The target is a fibronectin type-III domain-containing protein from Euteleosteomorpha, and the sequence shown may be a single domain of it. The binder is a nanobody, numbered sequentially along the chain shown.

Target sequence: MDPPKEMTVSYATEDSVTISWLRPFAPFDYYKMSCQSARGPVDSVVIDNNVTNYTLSSLHSATEYEINLNAVRGSQESKSITTSVFTGLTSDPLLSFLTPYDPVLPQL

Starting binder sequence: EVQLVESGGGQVETGGSLRLSCQASGSTSSIYEMAWFRQRPGKEREFVATIGWHLGNITYGSSVKGRFTISRDNAKSTVYLQMNSLKPEDTAVYYCYADTRYGDSWGQGTQVTVSS

Computed backbone of the complex, before any changes:
């Protein structure tokens, strides 16, 4: 079974990241997403099969996270796709725009 | 290893409420996530609700969103499923699940029966 495709970071703030991807071609029941920083524990969530984006919240600021995503069908799991993301600095937007994949959320 | 014990199942009328509990024991520091799945009669096991163990991110299955609420008490290594506005279609065996460093752990299940 094929993995999710084209995982990208849509937004990153100092404590959250929004991840987008494309659905696998093969049938599956749900996604599993995990995240970890170098100094933190692994956390994971199950995500419904009918969405293609998700926002991880309550992240530590100025921290690089490894995000993994795969599809699950019964006892079978696809390979994971992986991206790295850097949360923004609290009250220091200059450092936030130095990372090529960490766009600051649009001003509301 | 992590062991999971469900409680709180039973019979309730349509429109009623139940609260399920799942207590984890053993290597509980290895938990990444706890969740509820259910198996309705003649159906495959399906996702109900999940909570990430450290960050607390929550997702729900579409059939229960707005009616069920997952919560946790990390000090007791326990998750809860508050089930409101129950329907006969919610009749199932409800399983507690943990994603851990050592792999998946499943509880034995608790029966929920919703009468019309």
């Amino acid at each position: 079974m094929d993995p999710p495709k084209e995982m990208t970071v849509s937004y990153a703030t100092e404590d959250s990241v929004t991840i987008s991807w494309l659905r696998p071609f093969a049938p599956f029941d749900y996604y599993k997403m995990s995240c970890q920083s170098a100094r933190g524990p692994v956390d994971s969530v199950v995500i419904d099969n009918n969405v293609t984006n998700y926002t991880l919240s309550s992240l530590h600021s100025a921290t690089e996270y490894e995000i993994n995503l795969n599809a699950v069908r019964g006892s079978q799991e696809s390979k994971s796709i992986t991206t790295s993301v850097f949360t923004g600095l609290t009250s220091d937007p200059l450092l936030s725009f130095l990372t090529p994949y960490d766009p600051v959320l649009p001003q509301l | 290893e992590v062991q999971l014990v469900e409680s709180g199942g039973g019979q309730v009328e349509t429109g009623g409420s139940l609260r399920l509990s799942c207590q984890a024991s053993g290597s509980t520091s290895s938990i990444y996530e706890m969740a509820w799945f259910r198996q309705r009669p003649g159906k495959e096991r399906e996702f109900v609700a999940t909570i990430g163990w450290h960050l607390g991110n929550i997702t729900y299955g579409s059939s229960v969103k707005g009616r069920f609420t997952i919560s946790r008490d990390n000090a007791k290594s326990t998750v809860y499923l508050q089930m409101n506005s129950l329907k006969p279609e919610d009749t199932a065996v409800y399983y507690c699940y943990a994603d851990t460093r050592y792999g998946d752990s499943w509880g034995q299940g608790t029966q929920v029966t919703v009468s019309s």

Every structure and every verdict on binding here is computed; no laboratory measurement of affinity supports them.

In the model, the starting nanobody lies mainly along a target strand running from Asp43 to Val46, with the nearby stretch from Tyr54 to Ser57 also in reach. CDR2 supplies most of the contacts. Its Trp53, His54 and Leu55 hydrogen-bond through their own backbones to target Asp43, while the side chains of Asn57 and Thr59 bond to the target's backbone at Ser57 and Val46. CDR1 adds Tyr32 and Glu33, and CDR3 adds Asp99, which bonds to target Ser44. Framework Phe37 and Phe47 rest against target Tyr30 and Val46. Two binder acids sit near target acids: Glu44 by Asp29, and Asp104 by Glu77.

## Step 1: p.Ile58Arg

Binder Ile58, in CDR2, only grazes target Tyr54. The change replaces an apolar side chain with a long, positively charged one.

Predicted affinity stays level, so the parent sequence is unchanged. Arg58 has the same marginal contact with Tyr54. The likely reason is that this side chain sits at the edge of the interface, where its chemistry counts for little.

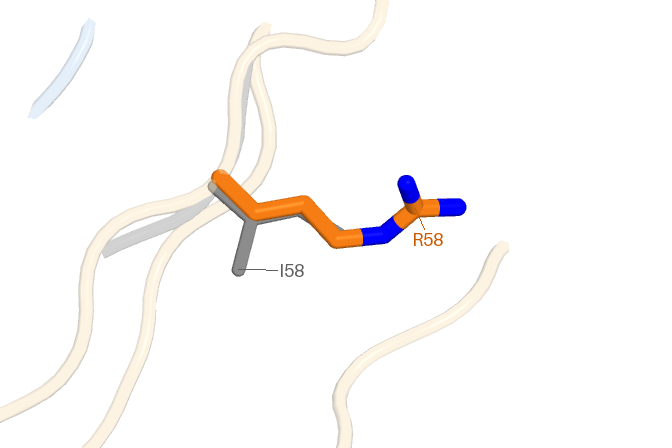
In the close-ups the old side chain is gray, the new one orange and the target's residues blue; here, at p.Ile58Arg, no target residue is close enough to be drawn. Here and below, any dashes link polar atoms that lie close in one sampled model; the text follows the consensus of the predictions, so the two can differ.

## Step 2: p.Tyr32Ala

Binder Tyr32, in CDR1, packs against target Val42 and Asp43, and its backbone pairs with the backbone of Ser44. The change trims a large aromatic side chain to a methyl group.

By the model, the variant is more likely to bind, and it becomes the parent sequence. Ala32 keeps all of those contacts, and binder Asp99 gains a salt bridge with target Lys32. That attraction between opposite charges may account for the gain, though how the smaller residue brings it about is not clear from the contacts.

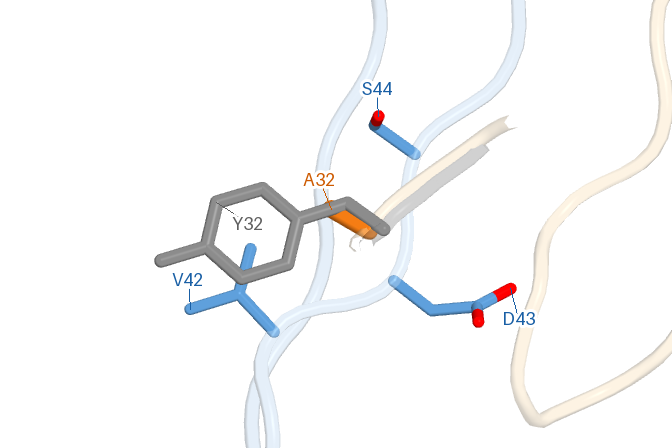
Close-up of p.Tyr32Ala with target Val42, Asp43 and Ser44.

## Step 3: p.Gly52Asn

Binder Gly52, in CDR2, lies lightly against target Asp43, Ser44 and Val45. The change gives this position a polar side chain.

Predicted affinity falls steeply, and the parent sequence stands. The model no longer finds a placement it can trust, so there are no new contacts to read. Glycine has no side chain, and a plausible inference is that there is little room here for one.

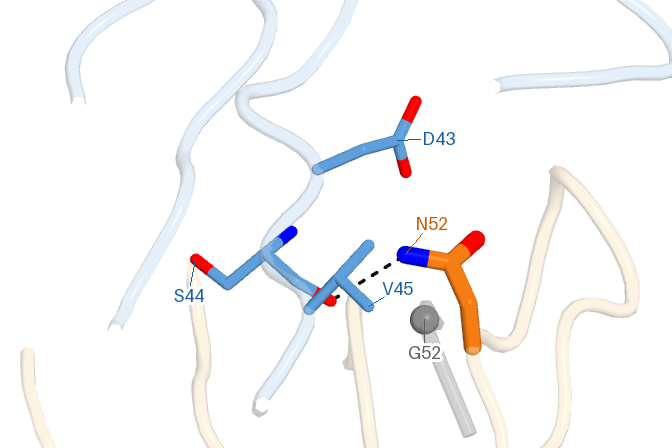
Close-up of p.Gly52Asn with target Asp43, Ser44 and Val45.

## Step 4: p.Glu33His

Binder Glu33, in CDR1, hydrogen-bonds to target Ser44 and to the backbone of Val46, and packs on Ser44 and Val45. The change swaps an acid for an aromatic ring that can still hydrogen-bond.

The modelled interface improves greatly, and this variant becomes the parent sequence. His33 keeps the bond to Ser44 and the packing on it, but gives up its contacts with Val45 and Val46. Binder Thr50 now bonds to the Val46 backbone instead. Thr59 trades a hydrogen bond to target Tyr54 for packing on it, and also packs on Val45. Asp104 no longer sits close to target Glu77. Removing a negative charge while keeping a polar group probably helps, but the contacts cannot separate that from the rearrangement around it.

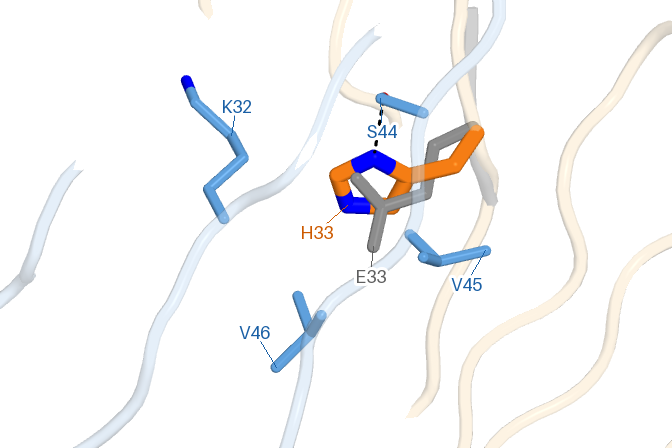
Close-up of p.Glu33His with target Lys32, Ser44, Val45 and Val46.

## Step 5: p.Thr50Val

Binder Thr50, in CDR2, packs on target Val46 and hydrogen-bonds to its backbone. Valine is similar in size but wholly apolar.

The variant is far less likely to bind, by the model, and is not carried forward. No dependable pose emerges. Since size hardly changes, the missing hydroxyl is the likely cause.

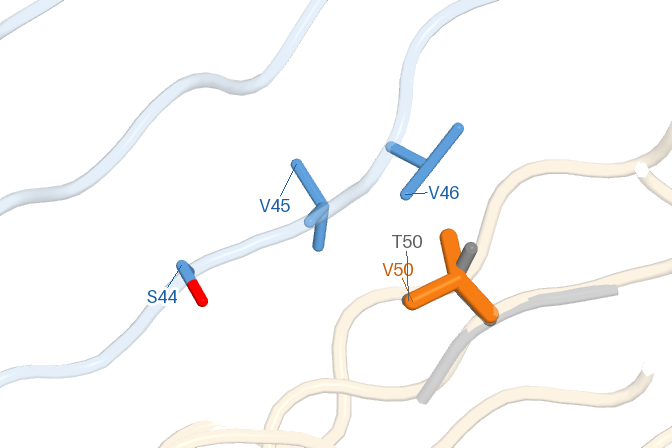
Close-up of p.Thr50Val, laid onto the earlier design's pose, with target Ser44, Val45 and Val46.

## Step 6: p.Thr50Leu

The same binder threonine, with its packing and hydrogen bond at target Val46, is changed to leucine, which is larger and apolar.

Predicted affinity is much lower, and the parent sequence remains. Again the model cannot place the binder with confidence. Leucine also lacks a hydroxyl, which fits the loss, though its extra bulk may contribute.

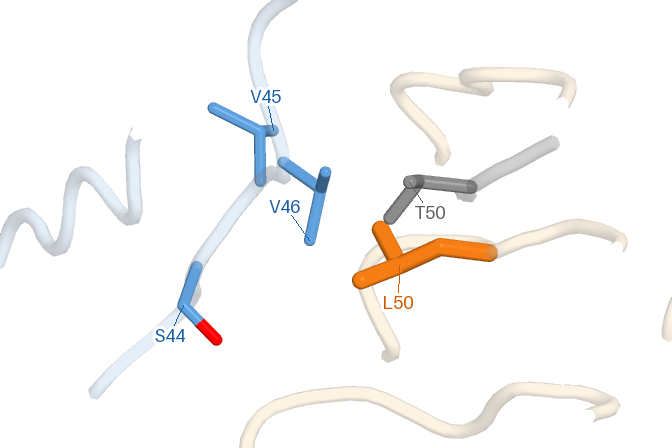
Close-up of p.Thr50Leu with target Ser44, Val45 and Val46.

## Step 7: p.Leu55Ala

Binder Leu55, in CDR2, hydrogen-bonds through its backbone to target Asp43 and packs its side chain on the same residue. The change shortens that side chain and leaves it apolar.

The modelled interface deteriorates sharply, so the change is dropped. Ala55 keeps the backbone bond but loses the packing. The leucine's bulk therefore seems to matter, beyond what the backbone alone provides.

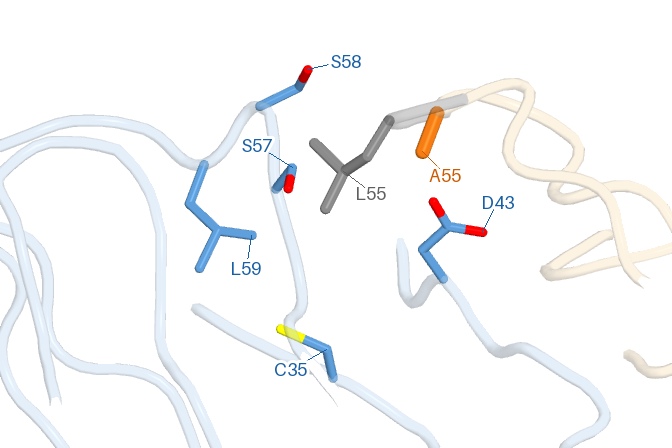
Close-up of p.Leu55Ala with target Cys35, Asp43, Ser57, Ser58 and Leu59.

## Step 8: p.Ala32Leu

Binder Ala32 packs on target Val42 and Asp43 and pairs backbone to backbone with Ser44. The change puts a larger, apolar side chain here.

Predicted affinity drops a long way, and Ala32 stays. Leu32 keeps the backbone pairing and the packing on Val42 but loses Asp43, and binder Asp99 loses its hydrogen bond to Ser44. Excess bulk is a reasonable explanation: the original tyrosine, also large, ranked below alanine too, although it was compared with Glu33 alongside.

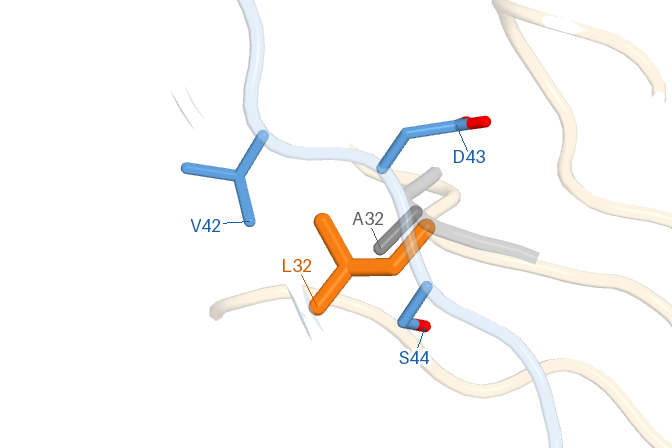
Close-up of p.Ala32Leu with target Val42, Asp43 and Ser44.

## Step 9: p.Asn57Ile

Binder Asn57, in CDR2, packs on target Leu56 and Ser57 and hydrogen-bonds to the backbone of Ser57. The change replaces its polar amide with a branched, apolar side chain.

By the model, binding becomes far less likely, and the parent sequence is kept. Ile57 packs on target Val45 instead, while binder Phe47 picks up packing on Asp48. Neither makes up for the loss, probably because isoleucine's side chain cannot hydrogen-bond to the exposed backbone.

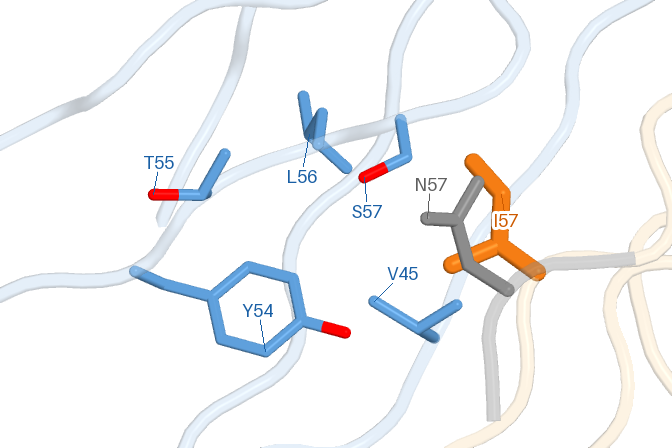
Close-up of p.Asn57Ile with target Val45, Tyr54, Thr55, Leu56 and Ser57.

## Step 10: p.Gly52Tyr

Binder Gly52, lightly touching target Asp43, Ser44 and Val45, is changed to tyrosine, a large aromatic with a hydroxyl.

Predicted affinity falls heavily, and the change is set aside. The model offers no reliable arrangement of the complex. As with asparagine at this position, the simplest inference is a lack of space.

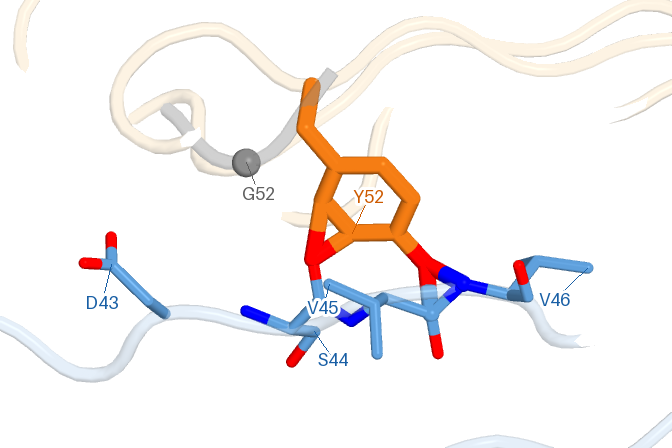
Close-up of p.Gly52Tyr with target Asp43, Ser44, Val45 and Val46.

## Step 11: p.Gly56Gln

Binder Gly56, in CDR2, makes only slight contact with target Asp43. The change adds a long, polar, uncharged side chain.

The modelled interface is much worse, and the parent sequence holds. Gln56 itself just brushes target Ser58. Around it, Ala32 loses its backbone pairing with Ser44, Thr50 its bond to the Val46 backbone, and Asn57 its packing on Leu56; His33 gains a bond to the Ser44 backbone. The added side chain probably disturbs its neighbors more than it helps.

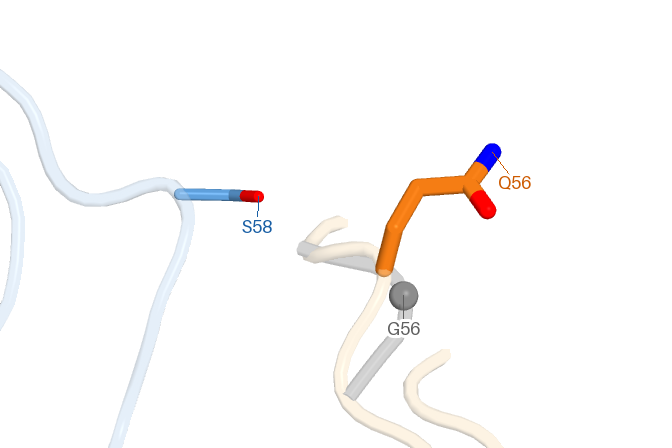
Close-up of p.Gly56Gln with target Ser58.

## Step 12: p.Gly56Ile

The same glycine, with its faint contact to target Asp43, is changed to isoleucine, which is bulky and apolar.

The variant is far less likely to bind, by the model, and goes no further. The whole binder shifts, and Ile56 finds no lasting partner on the target. Thr50 loses its bond to the Val46 backbone, Trp53 and His54 lose theirs to Asp43, and Asp104 returns to the neighborhood of target Glu77. Like glutamine, isoleucine adds bulk where glycine has none, which may be what upsets the fit.

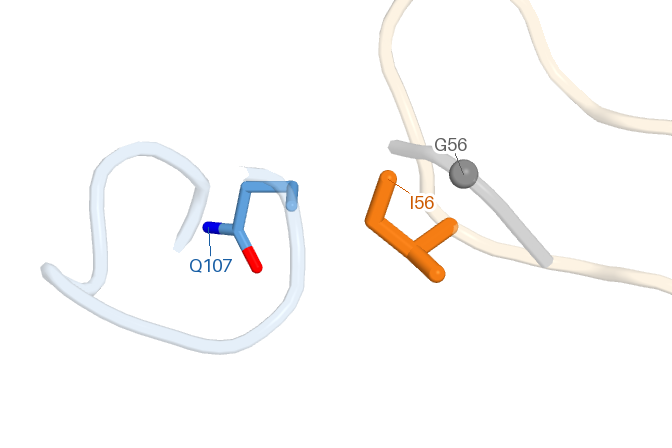
Close-up of p.Gly56Ile, the old binder laid onto the new pose, with target Gln107.

## Step 13: p.Asn57Asp

Binder Asn57 packs on target Leu56 and Ser57 and bonds to the Ser57 backbone. Aspartate is nearly the same size but carries a negative charge.

Predicted affinity is far lower, and asparagine is retained. Yet Asp57 keeps the backbone bond and the packing on Leu56, and even adds a hydrogen bond to target Tyr54; only the packing on Ser57 goes. These contacts do not explain so large a fall. The new charge is a possible cause, no more.

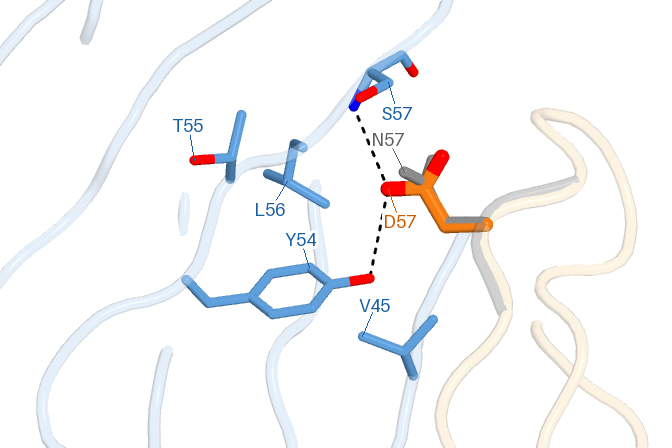
Close-up of p.Asn57Asp with target Val45, Tyr54, Thr55, Leu56 and Ser57.

## Step 14: p.Gly52Lys

Binder Gly52, resting lightly near target Asp43, Ser44 and Val45, is changed to lysine, which is long and positively charged.

The modelled interface collapses in rank, and glycine stays. No trustworthy pose is found. A positive charge near target Asp43 might be expected to attract, but any such benefit is evidently outweighed, most simply by the side chain's size.

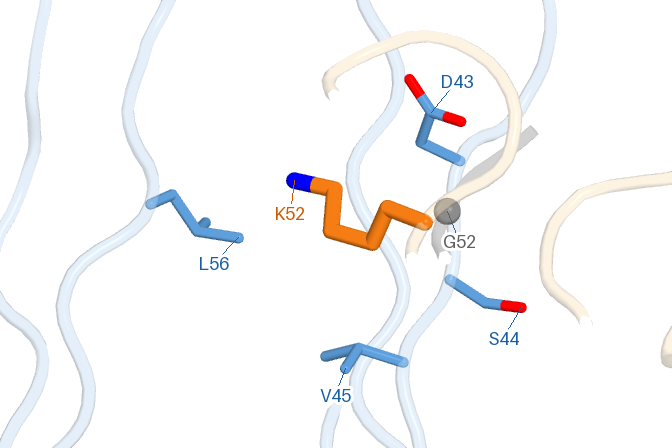
Close-up of p.Gly52Lys with target Asp43, Ser44, Val45 and Leu56.

## Step 15: p.His54Pro

Binder His54, in CDR2, packs on target Pro41 and hydrogen-bonds to Asp43 through its own backbone. The change brings in proline, whose ring closes back onto the backbone.

Predicted affinity falls by a wide margin, and the parent sequence is unaltered. The model cannot settle the complex. Proline restricts the backbone, which is a likely problem where the backbone itself holds the target.

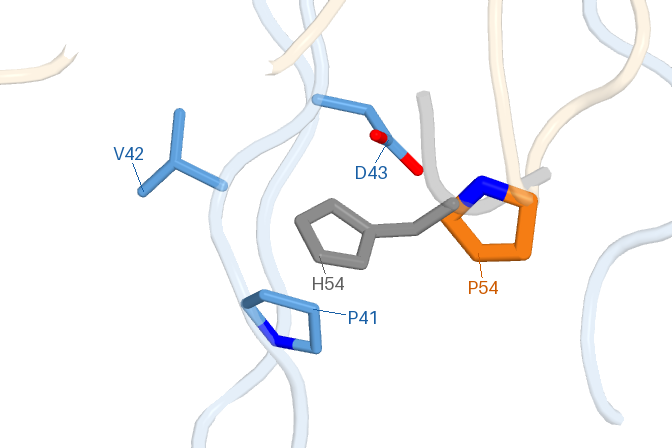
Close-up of p.His54Pro with target Pro41, Val42 and Asp43.

## Step 16: p.Thr59Ile

Binder Thr59, at the end of CDR2, packs on target Val45, Val46 and Tyr54 and hydrogen-bonds to the Val46 backbone. Isoleucine is somewhat larger and has no polar group.

By the model, binding is much less likely, and threonine is kept. The predicted placement is too uncertain to interpret. Losing the hydroxyl, and its bond with it, is the probable reason.

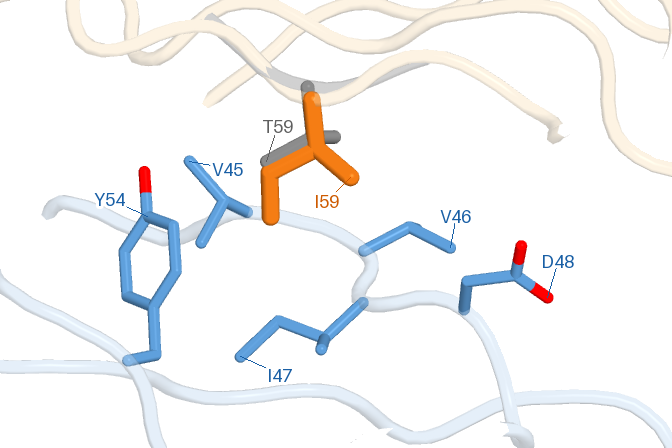
Close-up of p.Thr59Ile, laid onto the earlier design's pose, with target Val45, Val46, Ile47, Asp48 and Tyr54.

## Step 17: p.Thr50Met

Binder Thr50, which packs on target Val46 and bonds to its backbone, is changed to methionine, a long, flexible and largely apolar side chain.

The modelled interface deteriorates badly, and the change is rejected. Met50 packs on both Val45 and Val46 but makes no hydrogen bond. Asn57 swaps its packing on Leu56 and Ser57 for Val45, and Thr59 loses Val45. Extra apolar contact does not seem to replace the hydroxyl, in line with valine and leucine here.

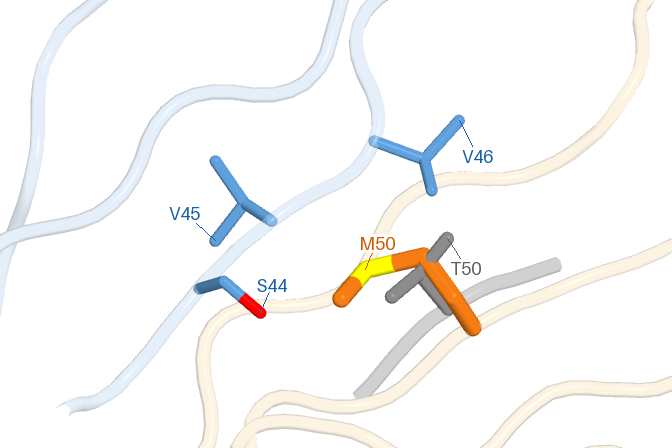
Close-up of p.Thr50Met with target Ser44, Val45 and Val46.

## The best design and what the target wants

The best design carries p.Tyr32Ala and p.Glu33His, and its predicted affinity is far higher than that of the starting nanobody.

Final binder sequence: EVQLVESGGGQVETGGSLRLSCQASGSTSSIAHMAWFRQRPGKEREFVATIGWHLGNITYGSSVKGRFTISRDNAKSTVYLQMNSLKPEDTAVYYCYADTRYGDSWGQGTQVTVSS

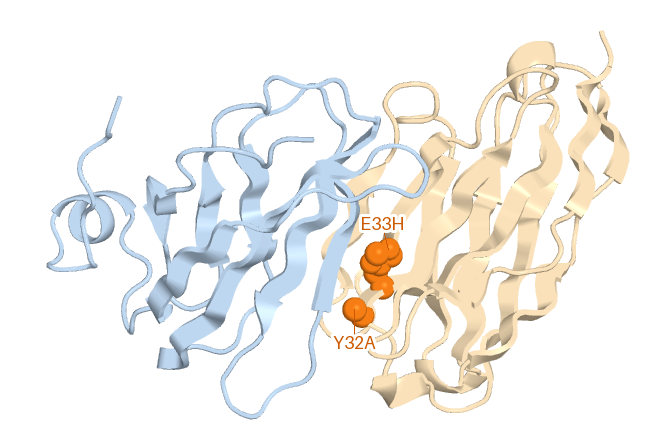
The whole final complex, target pale blue and binder pale orange, with the side chains that differ from the start shown as orange spheres.

The predictions favor a binder that follows the target's Asp43 to Val46 strand closely and meets its backbone with small polar side chains. CDR2 carries most of this. Positions 50 and 59 each want threonine, which combines modest size with a hydroxyl; the apolar replacements tried there all fare far worse. Position 57 wants a neutral amide: both isoleucine and aspartate lose heavily, the latter for reasons the contacts leave open.

Positions 52 and 56 want glycine, and every side chain tried at either, whether polar, apolar, aromatic or charged, is strongly disfavored. Position 55 wants leucine's bulk over target Asp43, and position 54 should not be proline. Position 58 tolerates both isoleucine and arginine, so it offers freedom but no predicted gain.

In CDR1, a small residue suits position 32, with alanine preferred to tyrosine and leucine. Histidine is preferred to glutamate at position 33, but this was tested only with Ala32 already present. In CDR3, Asp99 is worth keeping as the modelled partner of target Lys32 and Ser44, though no change tests it directly. The same caution covers the framework contacts, including Glu44, which still faces target Asp29.

What to avoid, then, is bulk at the glycines, loss of the hydroxyls that reach the target's backbone, and trading hydrogen bonds for apolar contact. These remain lessons about predicted binding, and only experiment can show whether they hold.